# Redesigning a helical minibinder against the Cas2 surface of *Methanosphaera*

## The surface and the starting template

The surface covered here belongs to the CRISPR-associated endonuclease Cas2 from *Methanosphaera*, a member of a protein family that helps CRISPR systems store fragments of foreign DNA. It combines one face of a helix, the edge of neighbouring strands and a few loop residues. Much of it is polar, and several lysines and arginines give it a basic character. All binding effects described below are predicted by computation; none has been measured in the laboratory.

Target sequence: MLTIIIYDIKETNNRNKVIKKLQHYGLKRIQKSAFMGDIKLSYKKELTLALQENIQASKDSIIIIPVCNTCQEKIITHGTPLKYTEDEYVIE

Starting binder sequence: GSITMKIKPSESNGILNAKVTLTVEGEVTDVDLIQAYINQLMDASDDAVDFAEKNGLKLSKSFKKAFDDANSTLEDLLDDAFEALNQ

This is the structural model for those sequences.
């Protein structure tokens, strides 16, 4: 299911661990602190737990937004293009 | 634009040190590329810590500073890339 993940993580090391985890699950950066991608339902619990390990609840936040297919079609983008990918190619 | 990062570990008297050289040439606005270098730096730091633990080495006082300084430079470059996109 398409998922948007938005975070506000204060400590740099924790923030980069979260980013690396999001990239591991195939999500692509769409804003400075937002990632988007298709997450298999079987991975959702594992990802949620892994993200929670890297935050301090009193200072940090993570918002996980599942987007149904019909809602996905209604996403509006203005300005810098929204990019998420199931198709990626390598250039040098 | 381009980013070149060189990480050179060294060991003396049971103390592990590292030198991180980061060179940025031209304008770099590729956010994914900048993040890839941040990830690489983090992996190298973790590998060095693990190596030191397994071999009974101490990390120098400047070890963490070298990695933190390089990370700060890459984070600033990332912020600059986003600033350029928002202007």
């Amino acid at each position: 299911m398409l998922t948007i993940i938005i975070y506000d993580i204060k400590e740099t090391n924790n923030r980069n661990k979260v980013i690396k985890k999001l990239q591991h699950y195939g999500l692509k950066r769409i804003q400075k602190s937002a990632f988007m991608g298709d997450i298999k339902l079987s991975y959702k619990k594992e990802l949620t737990l892994a993200l929670q390990e890297n935050i301090q609840a009193s200072k940090d936040s993570i918002i996980i937004i599942p987007v149904c297919n019909t809602c996905q079609e209604k996403i509006i983008t203005h300005g810098t293009p929204l990019k998420y990918t199931e198709d990626e190619y390598v250039i040098e | 634009g381009s980013i070149t990062m060189k990480i050179k570990p060294s060991e003396s008297n049971g103390i592990l040190n590292a030198k991180v050289t980061l060179t940025v040439e031209g304008e770099v606005t590729d956010v994914d590329l900048i993040q890839a270098y941040i990830n690489q730096l983090m992996d190298a730091s973790d590998d060095a810590v693990d190596f030191a633990e397994k071999n009974g080495l101490k990390l120098s006082k400047s070890f963490k500073k070298a990695f933190d300084d390089a990370n700060s430079t890459l984070e600033d470059l990332l912020d600059d890339a986003f600033e350029a996109l928002n202007q």

The binder is an 87-residue minibinder that meets the target with two helices. On the target, the helical part of the site includes T12, N13, R15, N16, I19, K20 and Q23, the strands contribute R29, I30, Q31 and F35, and the loops add E11, K32, H78, G79, T80, L82 and Y89.

In the starting model, the binder's helix 1 places V31 against target R29, Q35 against I19 and R29, I38 and M42 against N16, N39 beside Q23, and D43 beside K20. Its helix 2 places E75 near T12, R15 and N16, D79 near K32, and F82 across R29, Q31 and K32. This design is the first template.

## D79->W/F82->Q

This mutant changes two neighbouring contact positions on helix 2, and it underperforms the template in silico by a wide margin. In the template, D79 forms a salt bridge with target K32, while the F82 ring lies across R29, Q31 and K32. The model finds no reliable placement for the mutant, so its new contacts cannot be read. A likely reason is that the pair gives up both a negative charge facing a lysine and a nonpolar ring, though the two losses cannot be separated. The template is unchanged.

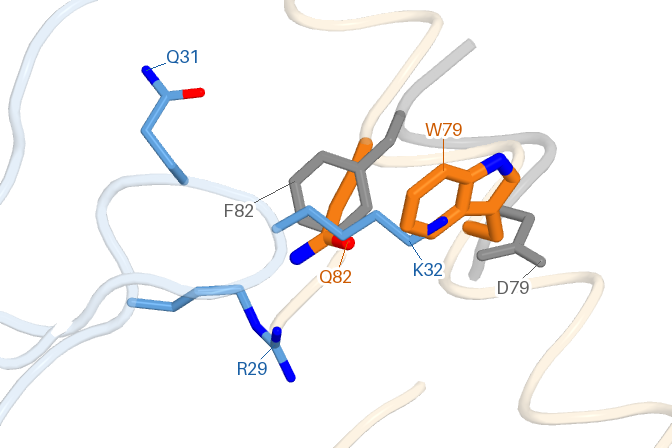
Close-up of D79->W/F82->Q laid onto the template's pose, with the old side chains gray, the new ones orange and target residues R29, Q31 and K32 blue. The close-ups each come from a single predicted structure, whose polar contacts are dashed; the description keeps to bonds found in a majority of the models.

## N39->W

Here a single mutation on helix 1 replaces a small polar side chain with a large aromatic one. The mutant falls far short of the template in silico. N39 hydrogen-bonds to target Q23, and no trustworthy pose emerges once tryptophan takes its place. The bulk of the indole probably suits this polar spot poorly. The starting design remains the template.

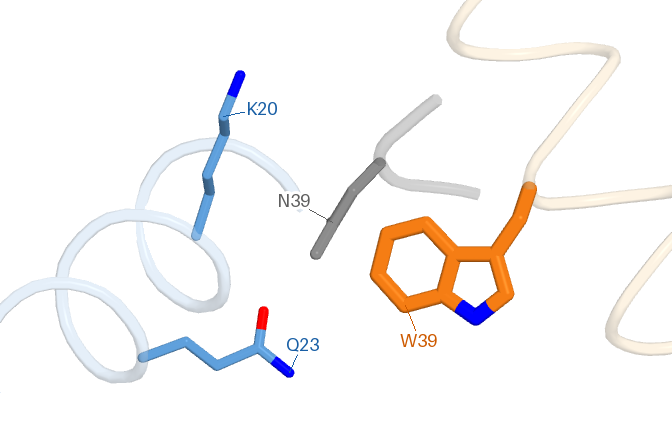
Close-up of N39->W laid onto the template's pose, with target residues K20 and Q23.

## Q35->M/F82->W

One mutation falls on each helix: Q35->M on helix 1 and F82->W on helix 2. Together they underperform in silico, again by a large margin. Q35 rests against target I19 and hydrogen-bonds to R29, and F82 covers R29, Q31 and K32. The mutant has no dependable predicted pose. Methionine cannot replace the polar interaction with R29, which may contribute, but the larger ring at position 82 changes at the same time. The template stays in place.

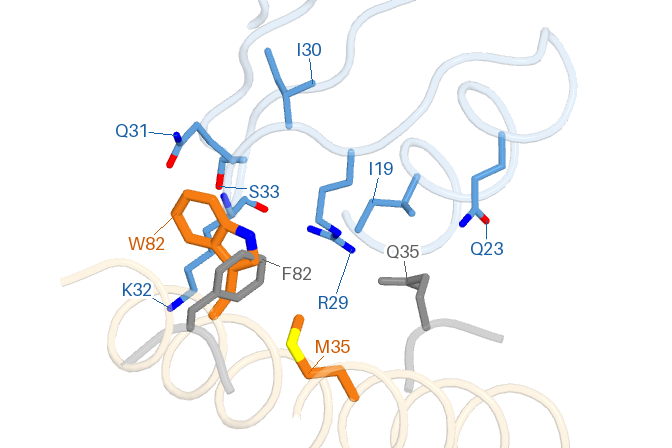
Close-up of Q35->M/F82->W laid onto the template's pose, with target residues including I19, R29, Q31 and K32.

## D79->I/F82->W

Both mutations lie on helix 2, where isoleucine replaces D79 and tryptophan replaces F82. The mutant is much weaker than the template in silico. D79 loses its salt bridge partner role toward target K32, and the F82 ring gives way to a bulkier one over R29, Q31 and K32. The prediction does not converge on a usable interface. Loss of the negative charge opposite K32 is a plausible cause, but the share owed to each mutation is unknown. The template carries on unaltered.

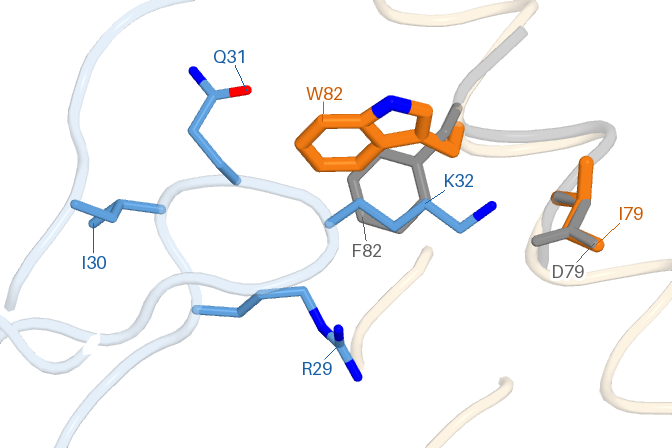
Close-up of D79->I/F82->W laid onto the template's pose, with target residues R29, I30, Q31 and K32.

## Q35->R/F82->Y

This mutant places arginine at position 35 of helix 1 and tyrosine at position 82 of helix 2. In silico it underperforms the template heavily. The original Q35 hydrogen-bonds to target R29, and F82 lies against that same arginine as well as Q31 and K32. No placement of the mutant is reliable enough to interpret. Arginine at 35 would bring a second positive charge toward R29, a probable source of repulsion, although the F82 mutation may also matter. The template does not change.

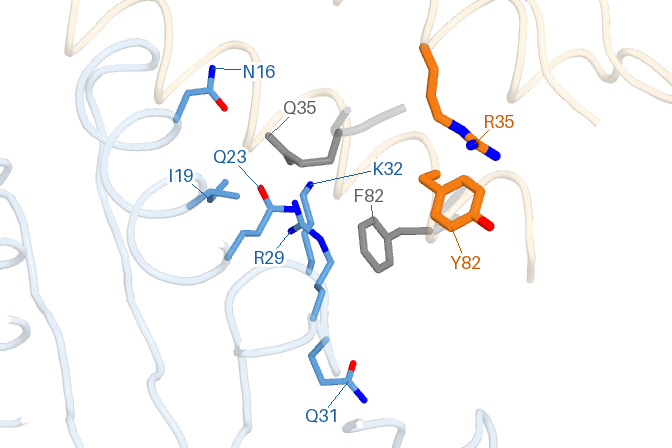
Close-up of Q35->R/F82->Y laid onto the template's pose, with target residues including I19, Q23, R29, Q31 and K32.

## E75->F

A single mutation on helix 2 exchanges an acidic side chain for an aromatic one. The outcome is a large loss against the template in silico. E75 touches target T12, forms a salt bridge with R15 and hydrogen-bonds to N16; the mutant yields no secure pose in which to look for replacements. Phenylalanine can supply neither the charge nor the hydrogen bond, which probably explains the result. The template is kept.

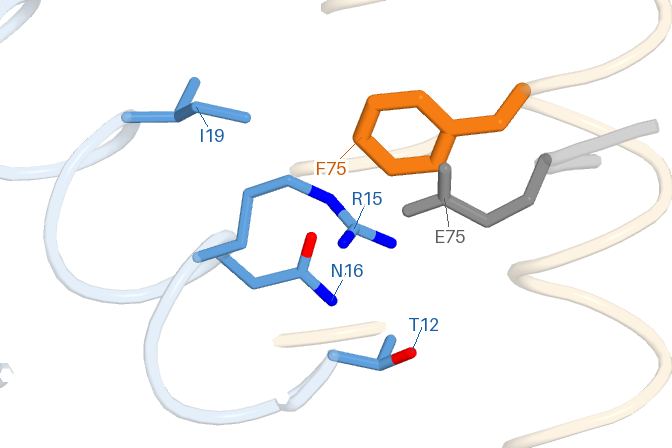
Close-up of E75->F, with target residues T12, R15, N16 and I19.

## D32->R/Q35->E

These two mutations sit one turn apart on helix 1, and they reverse the charge at position 32 and add a negative one at position 35. The mutant outperforms the template in silico and becomes the new template.

D32 has no lasting contact with the target. In its place, R32 hydrogen-bonds to the backbone of target R29 and K83 and lies against L82. Q35 touches I19 and hydrogen-bonds to R29, whereas E35 forms a salt bridge with R29. The binder's placement also changes: V31 now meets L82, D46 pairs with K20 and L78 reaches R29, while M42 loses its contact with K20. Matching E35 to a basic target residue is a reasonable explanation, but the gain belongs to the pair.

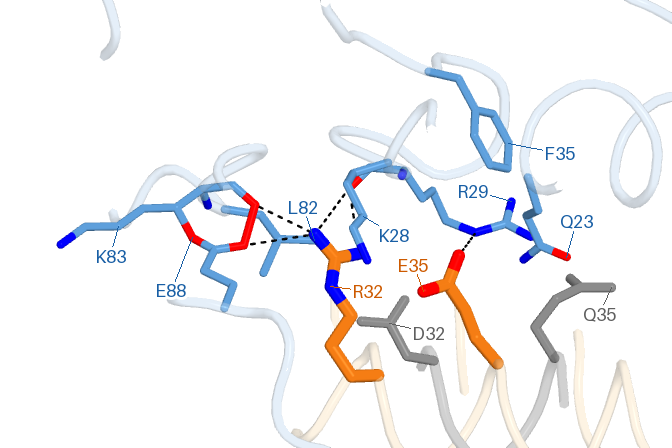
Close-up of D32->R/Q35->E, with target residues including R29, L82 and K83.

## V31->L/L85->K

In this mutant, V31 on helix 1 gains a slightly larger nonpolar side chain, and L85 on helix 2 becomes lysine. It underperforms the new template in silico by a wide margin. V31 rests against target L82; L85 lies against T80 and also shares a backbone-to-backbone hydrogen bond with it. The mutant's pose is too uncertain to show what replaces these contacts. Putting a charged chain where leucine makes nonpolar contact may be costly, but V31->L is not tested separately. The template holds.

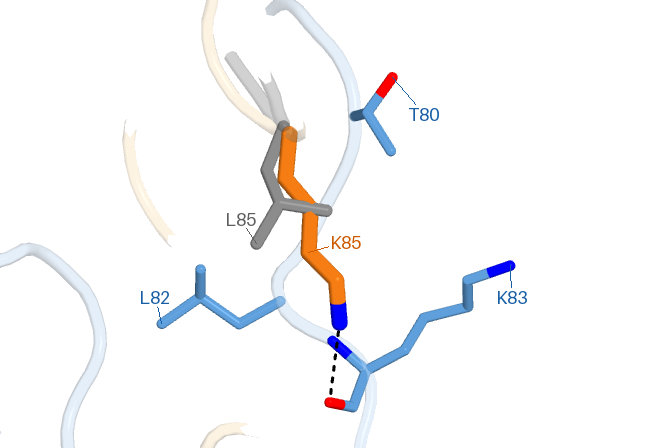
Close-up of the L85->K mutation, with target residues T80, L82 and K83.

## D46->N/L85->F

D46->N removes a negative charge from helix 1, and L85->F enlarges a nonpolar side chain on helix 2. Measured against the template in silico, the mutant is far worse. D46 forms a salt bridge with target K20, and L85 sits against T80. No convincing arrangement is predicted for the mutant. Asparagine is similar in size to aspartate but cannot form that salt bridge, which may explain part of the loss; the larger ring at 85 is an equally open possibility. The template persists.

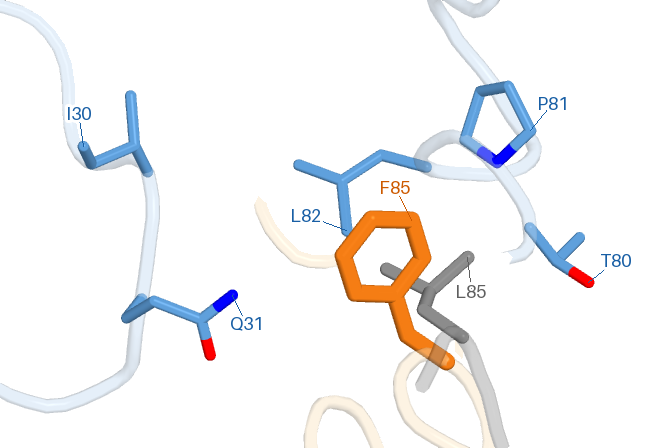
Close-up of the L85->F mutation, with target residues I30, Q31, T80, P81 and L82.

## E75->D/L85->A

Both helix 2 mutations shorten a side chain while keeping its general character, acidic at 75 and nonpolar at 85. The mutant underperforms by a large margin in silico. In the template, E75 forms a salt bridge with target R15 and L85 lies against T80. The mutant lacks a firm predicted pose. Shorter side chains may simply reach the target less well, though the data do not say which truncation matters. Neither mutation is carried forward.

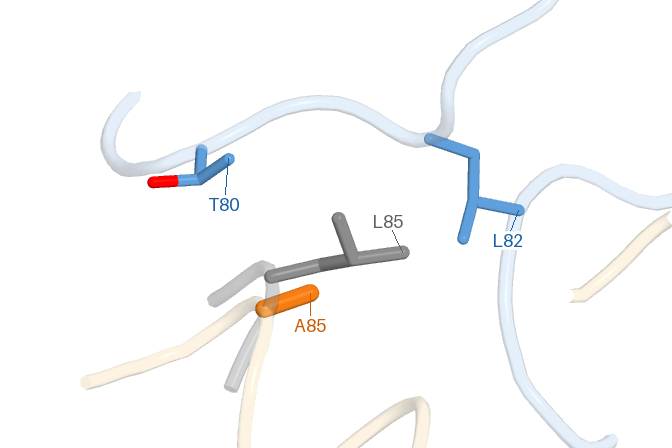
Close-up of the L85->A mutation, with target residues T80 and L82.

## M42->H/N86->H

Histidine enters both helices here, replacing M42 on helix 1 and N86 near the end of helix 2. In silico, the template is far better than this mutant. M42 provides a nonpolar contact with target N16, while N86 hydrogen-bonds to Q31. What the histidines do cannot be determined, since the model is unsure of the pose. The more polar ring may be a poor substitute for methionine, but the two mutations remain entangled. The template is retained.

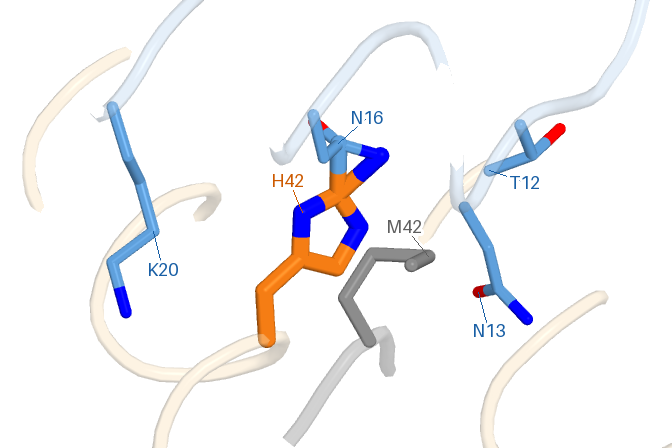
Close-up of the M42->H mutation, with target residues T12, N13, N16 and K20.

## F82->Y

This mutation alone adds a hydroxyl group to the aromatic ring at position 82 of helix 2. The mutant underperforms the template in silico by a wide margin. F82 now lies against target R29, I30, Q31, K32 and L82, and the tyrosine version has no well-supported pose. The added polar group may fit badly within this contact, but the available contacts do not establish why so small a change costs so much. Phenylalanine stays in the template.

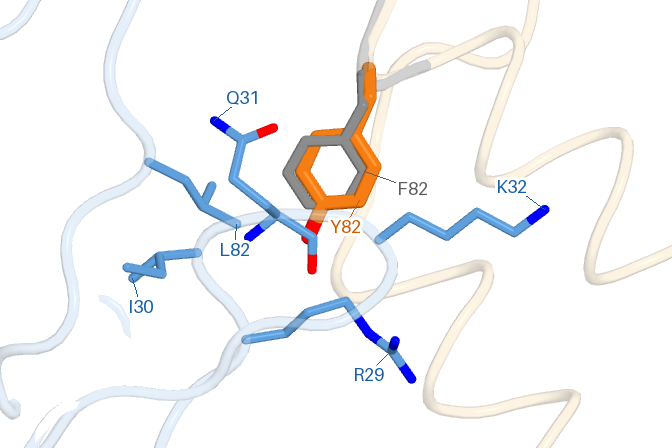
Close-up of F82->Y laid onto the template's pose, with target residues R29, I30, Q31, K32 and L82.

## E35->R

A single mutation reverses the charge at position 35 of helix 1. The result is far inferior to the template in silico. E35 lies against target R29 and forms a salt bridge with it; the mutant's placement cannot be predicted with assurance. Arginine facing arginine replaces attraction with likely repulsion, a simple explanation for the loss. E35 remains in the template.

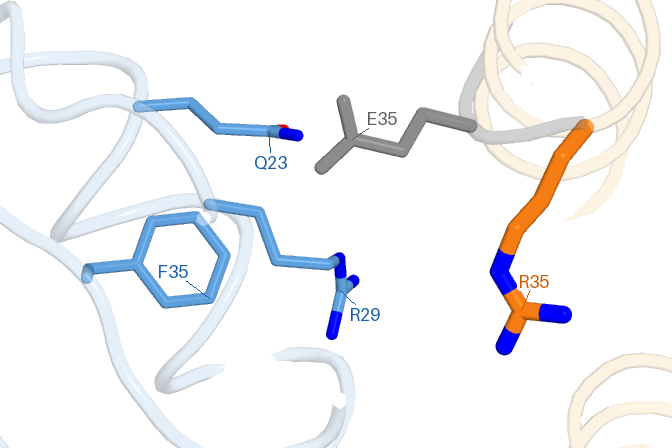
Close-up of E35->R laid onto the template's pose, with target residues Q23, R29 and F35.

## R32->D/D46->A

Two charged positions on helix 1 change: R32 returns to aspartate, and D46 becomes alanine. The mutant badly underperforms the template in silico. R32 hydrogen-bonds to the backbone of target R29 and K83 and touches L82, while D46 pairs with K20. The prediction offers no stable picture of the altered interface. Loss of the long side chain at 32 and of the charge at 46 could both contribute, and neither is isolated. The template keeps both residues.

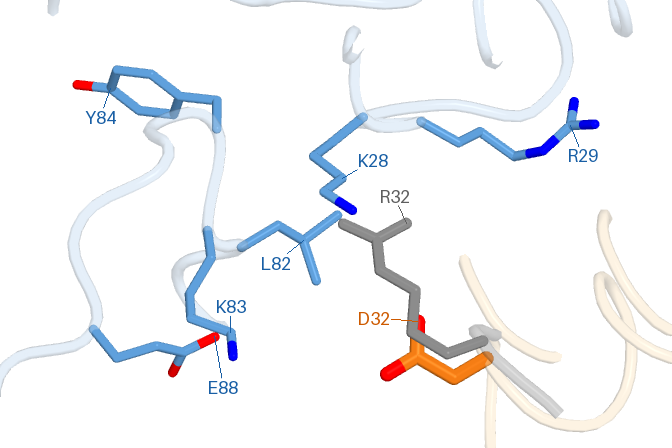
Close-up of the R32->D mutation, with target residues including R29, L82 and K83.

## N71->Q/N86->Y

On helix 2, N71 gains a slightly longer amide side chain and N86 becomes tyrosine. The mutant outperforms the template in silico, and both mutations are carried forward.

N71 hydrogen-bonds to target N16; Q71 keeps that bond and adds contact with T12. N86 hydrogen-bonds to Q31, whereas Y86 hydrogen-bonds to the backbone of I30 and lies against I30 and Q31. Elsewhere, M42 gains contact with I19 and K20, V31 loses L82, and binder D68 comes near target E11, an unfavourable pairing of like charges. The larger side chains probably help by covering more of the target, but their separate contributions are unknown.

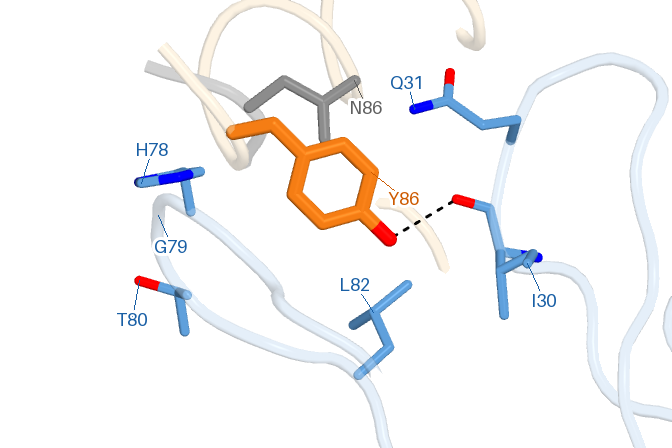
Close-up of the N86->Y mutation, with target residues including I30, Q31, T80 and L82.

## F82->M/L85->I

Two nonpolar helix 2 residues are exchanged for other nonpolar ones. In silico, the mutant falls well below the template. F82 spans target R29, I30, Q31, K32 and L82, but M82 touches only Q31. L85 rests against T80 and L82 and shares a backbone-to-backbone hydrogen bond with T80; I85 has no lasting target contact. The binder's placement shifts, and R32 loses its hydrogen bond to the backbone of R29. Losing the broad aromatic contact probably matters, although L85->I may contribute too. The template is not replaced.

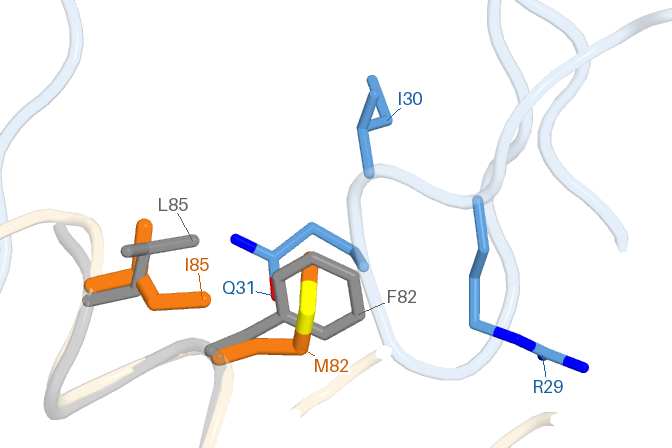
Close-up of F82->M/L85->I with the template laid onto the mutant's pose, and target residues R29, I30 and Q31.

## S45->R

This single mutation puts a long, positively charged side chain on helix 1 in place of a small polar one. The mutant outperforms the template in silico and takes its place. S45 has no lasting contact with the target, whereas R45 hydrogen-bonds to target N13. Its greater length probably allows it to reach a polar partner that serine does not.

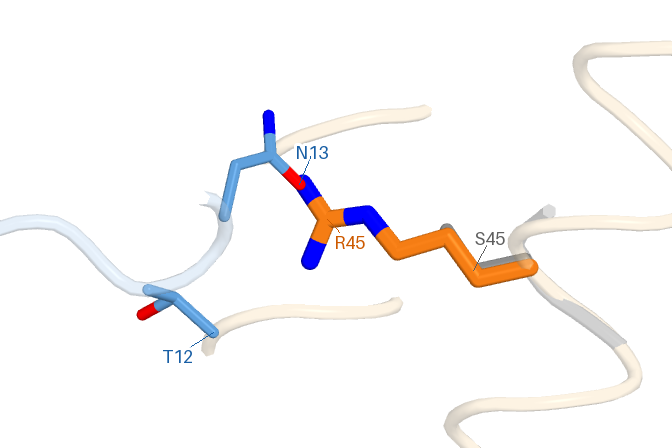
Close-up of S45->R, with target residues T12 and N13.

## The resulting design

The last template is the best design overall. It combines D32->R, Q35->E, S45->R, N71->Q and N86->Y, and it outperforms the starting design in silico by a wide margin, with a confidently predicted interface.

Final binder sequence: GSITMKIKPSESNGILNAKVTLTVEGEVTDVRLIEAYINQLMDARDDAVDFAEKNGLKLSKSFKKAFDDAQSTLEDLLDDAFEALYQ

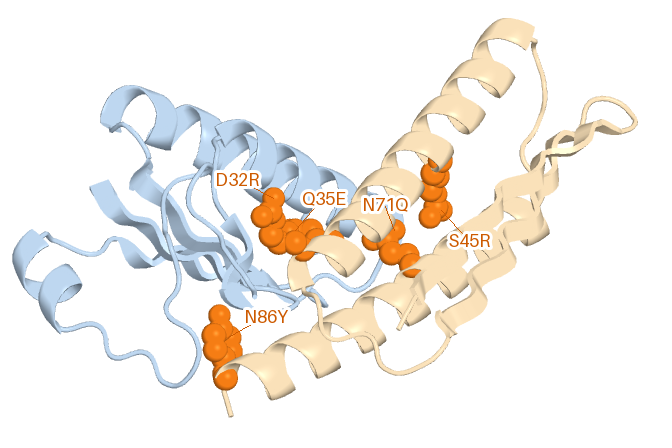
The whole final complex, with the target pale blue, the binder pale orange and the side chains that differ from the start shown as orange spheres.

## What this target wants from a binder

The predictions favor acidic side chains opposite the target's basic residues. E35 faces R29, D43 and D46 face K20, E75 faces R15, and D79 faces K32. The evidence is clearest at 35, where E35->R alone is costly, and at 75, where E75->F alone is costly. Losses at 46 and 79 always accompany another mutation, so those lessons are weaker, and D43 is never varied.

Position 82 favors phenylalanine. F82->Y fails in silico on its own, and glutamine, tryptophan and methionine appear only in losing pairs. Leucine at 85 is also the safer choice: lysine, phenylalanine, alanine and isoleucine all occur in losing mutants, though never alone.

Polar target residues favor side chains that can hydrogen-bond without crowding. N39 suits Q23, and tryptophan there is predicted to be harmful. Q71 serves N16 and T12, R45 reaches N13, and Y86 combines a polar group with an aromatic surface near I30, Q31 and L82. Of these gains, only S45->R is isolated. R32 appears useful beside the loops, but its benefit is tied to its partner mutations.

The predictions therefore advise against positive charge facing R29, against loss of the acidic contact with R15, and against casual substitution of F82. One blemish remains: D68 still sits near target E11, although K64 now forms a salt bridge with that same glutamate.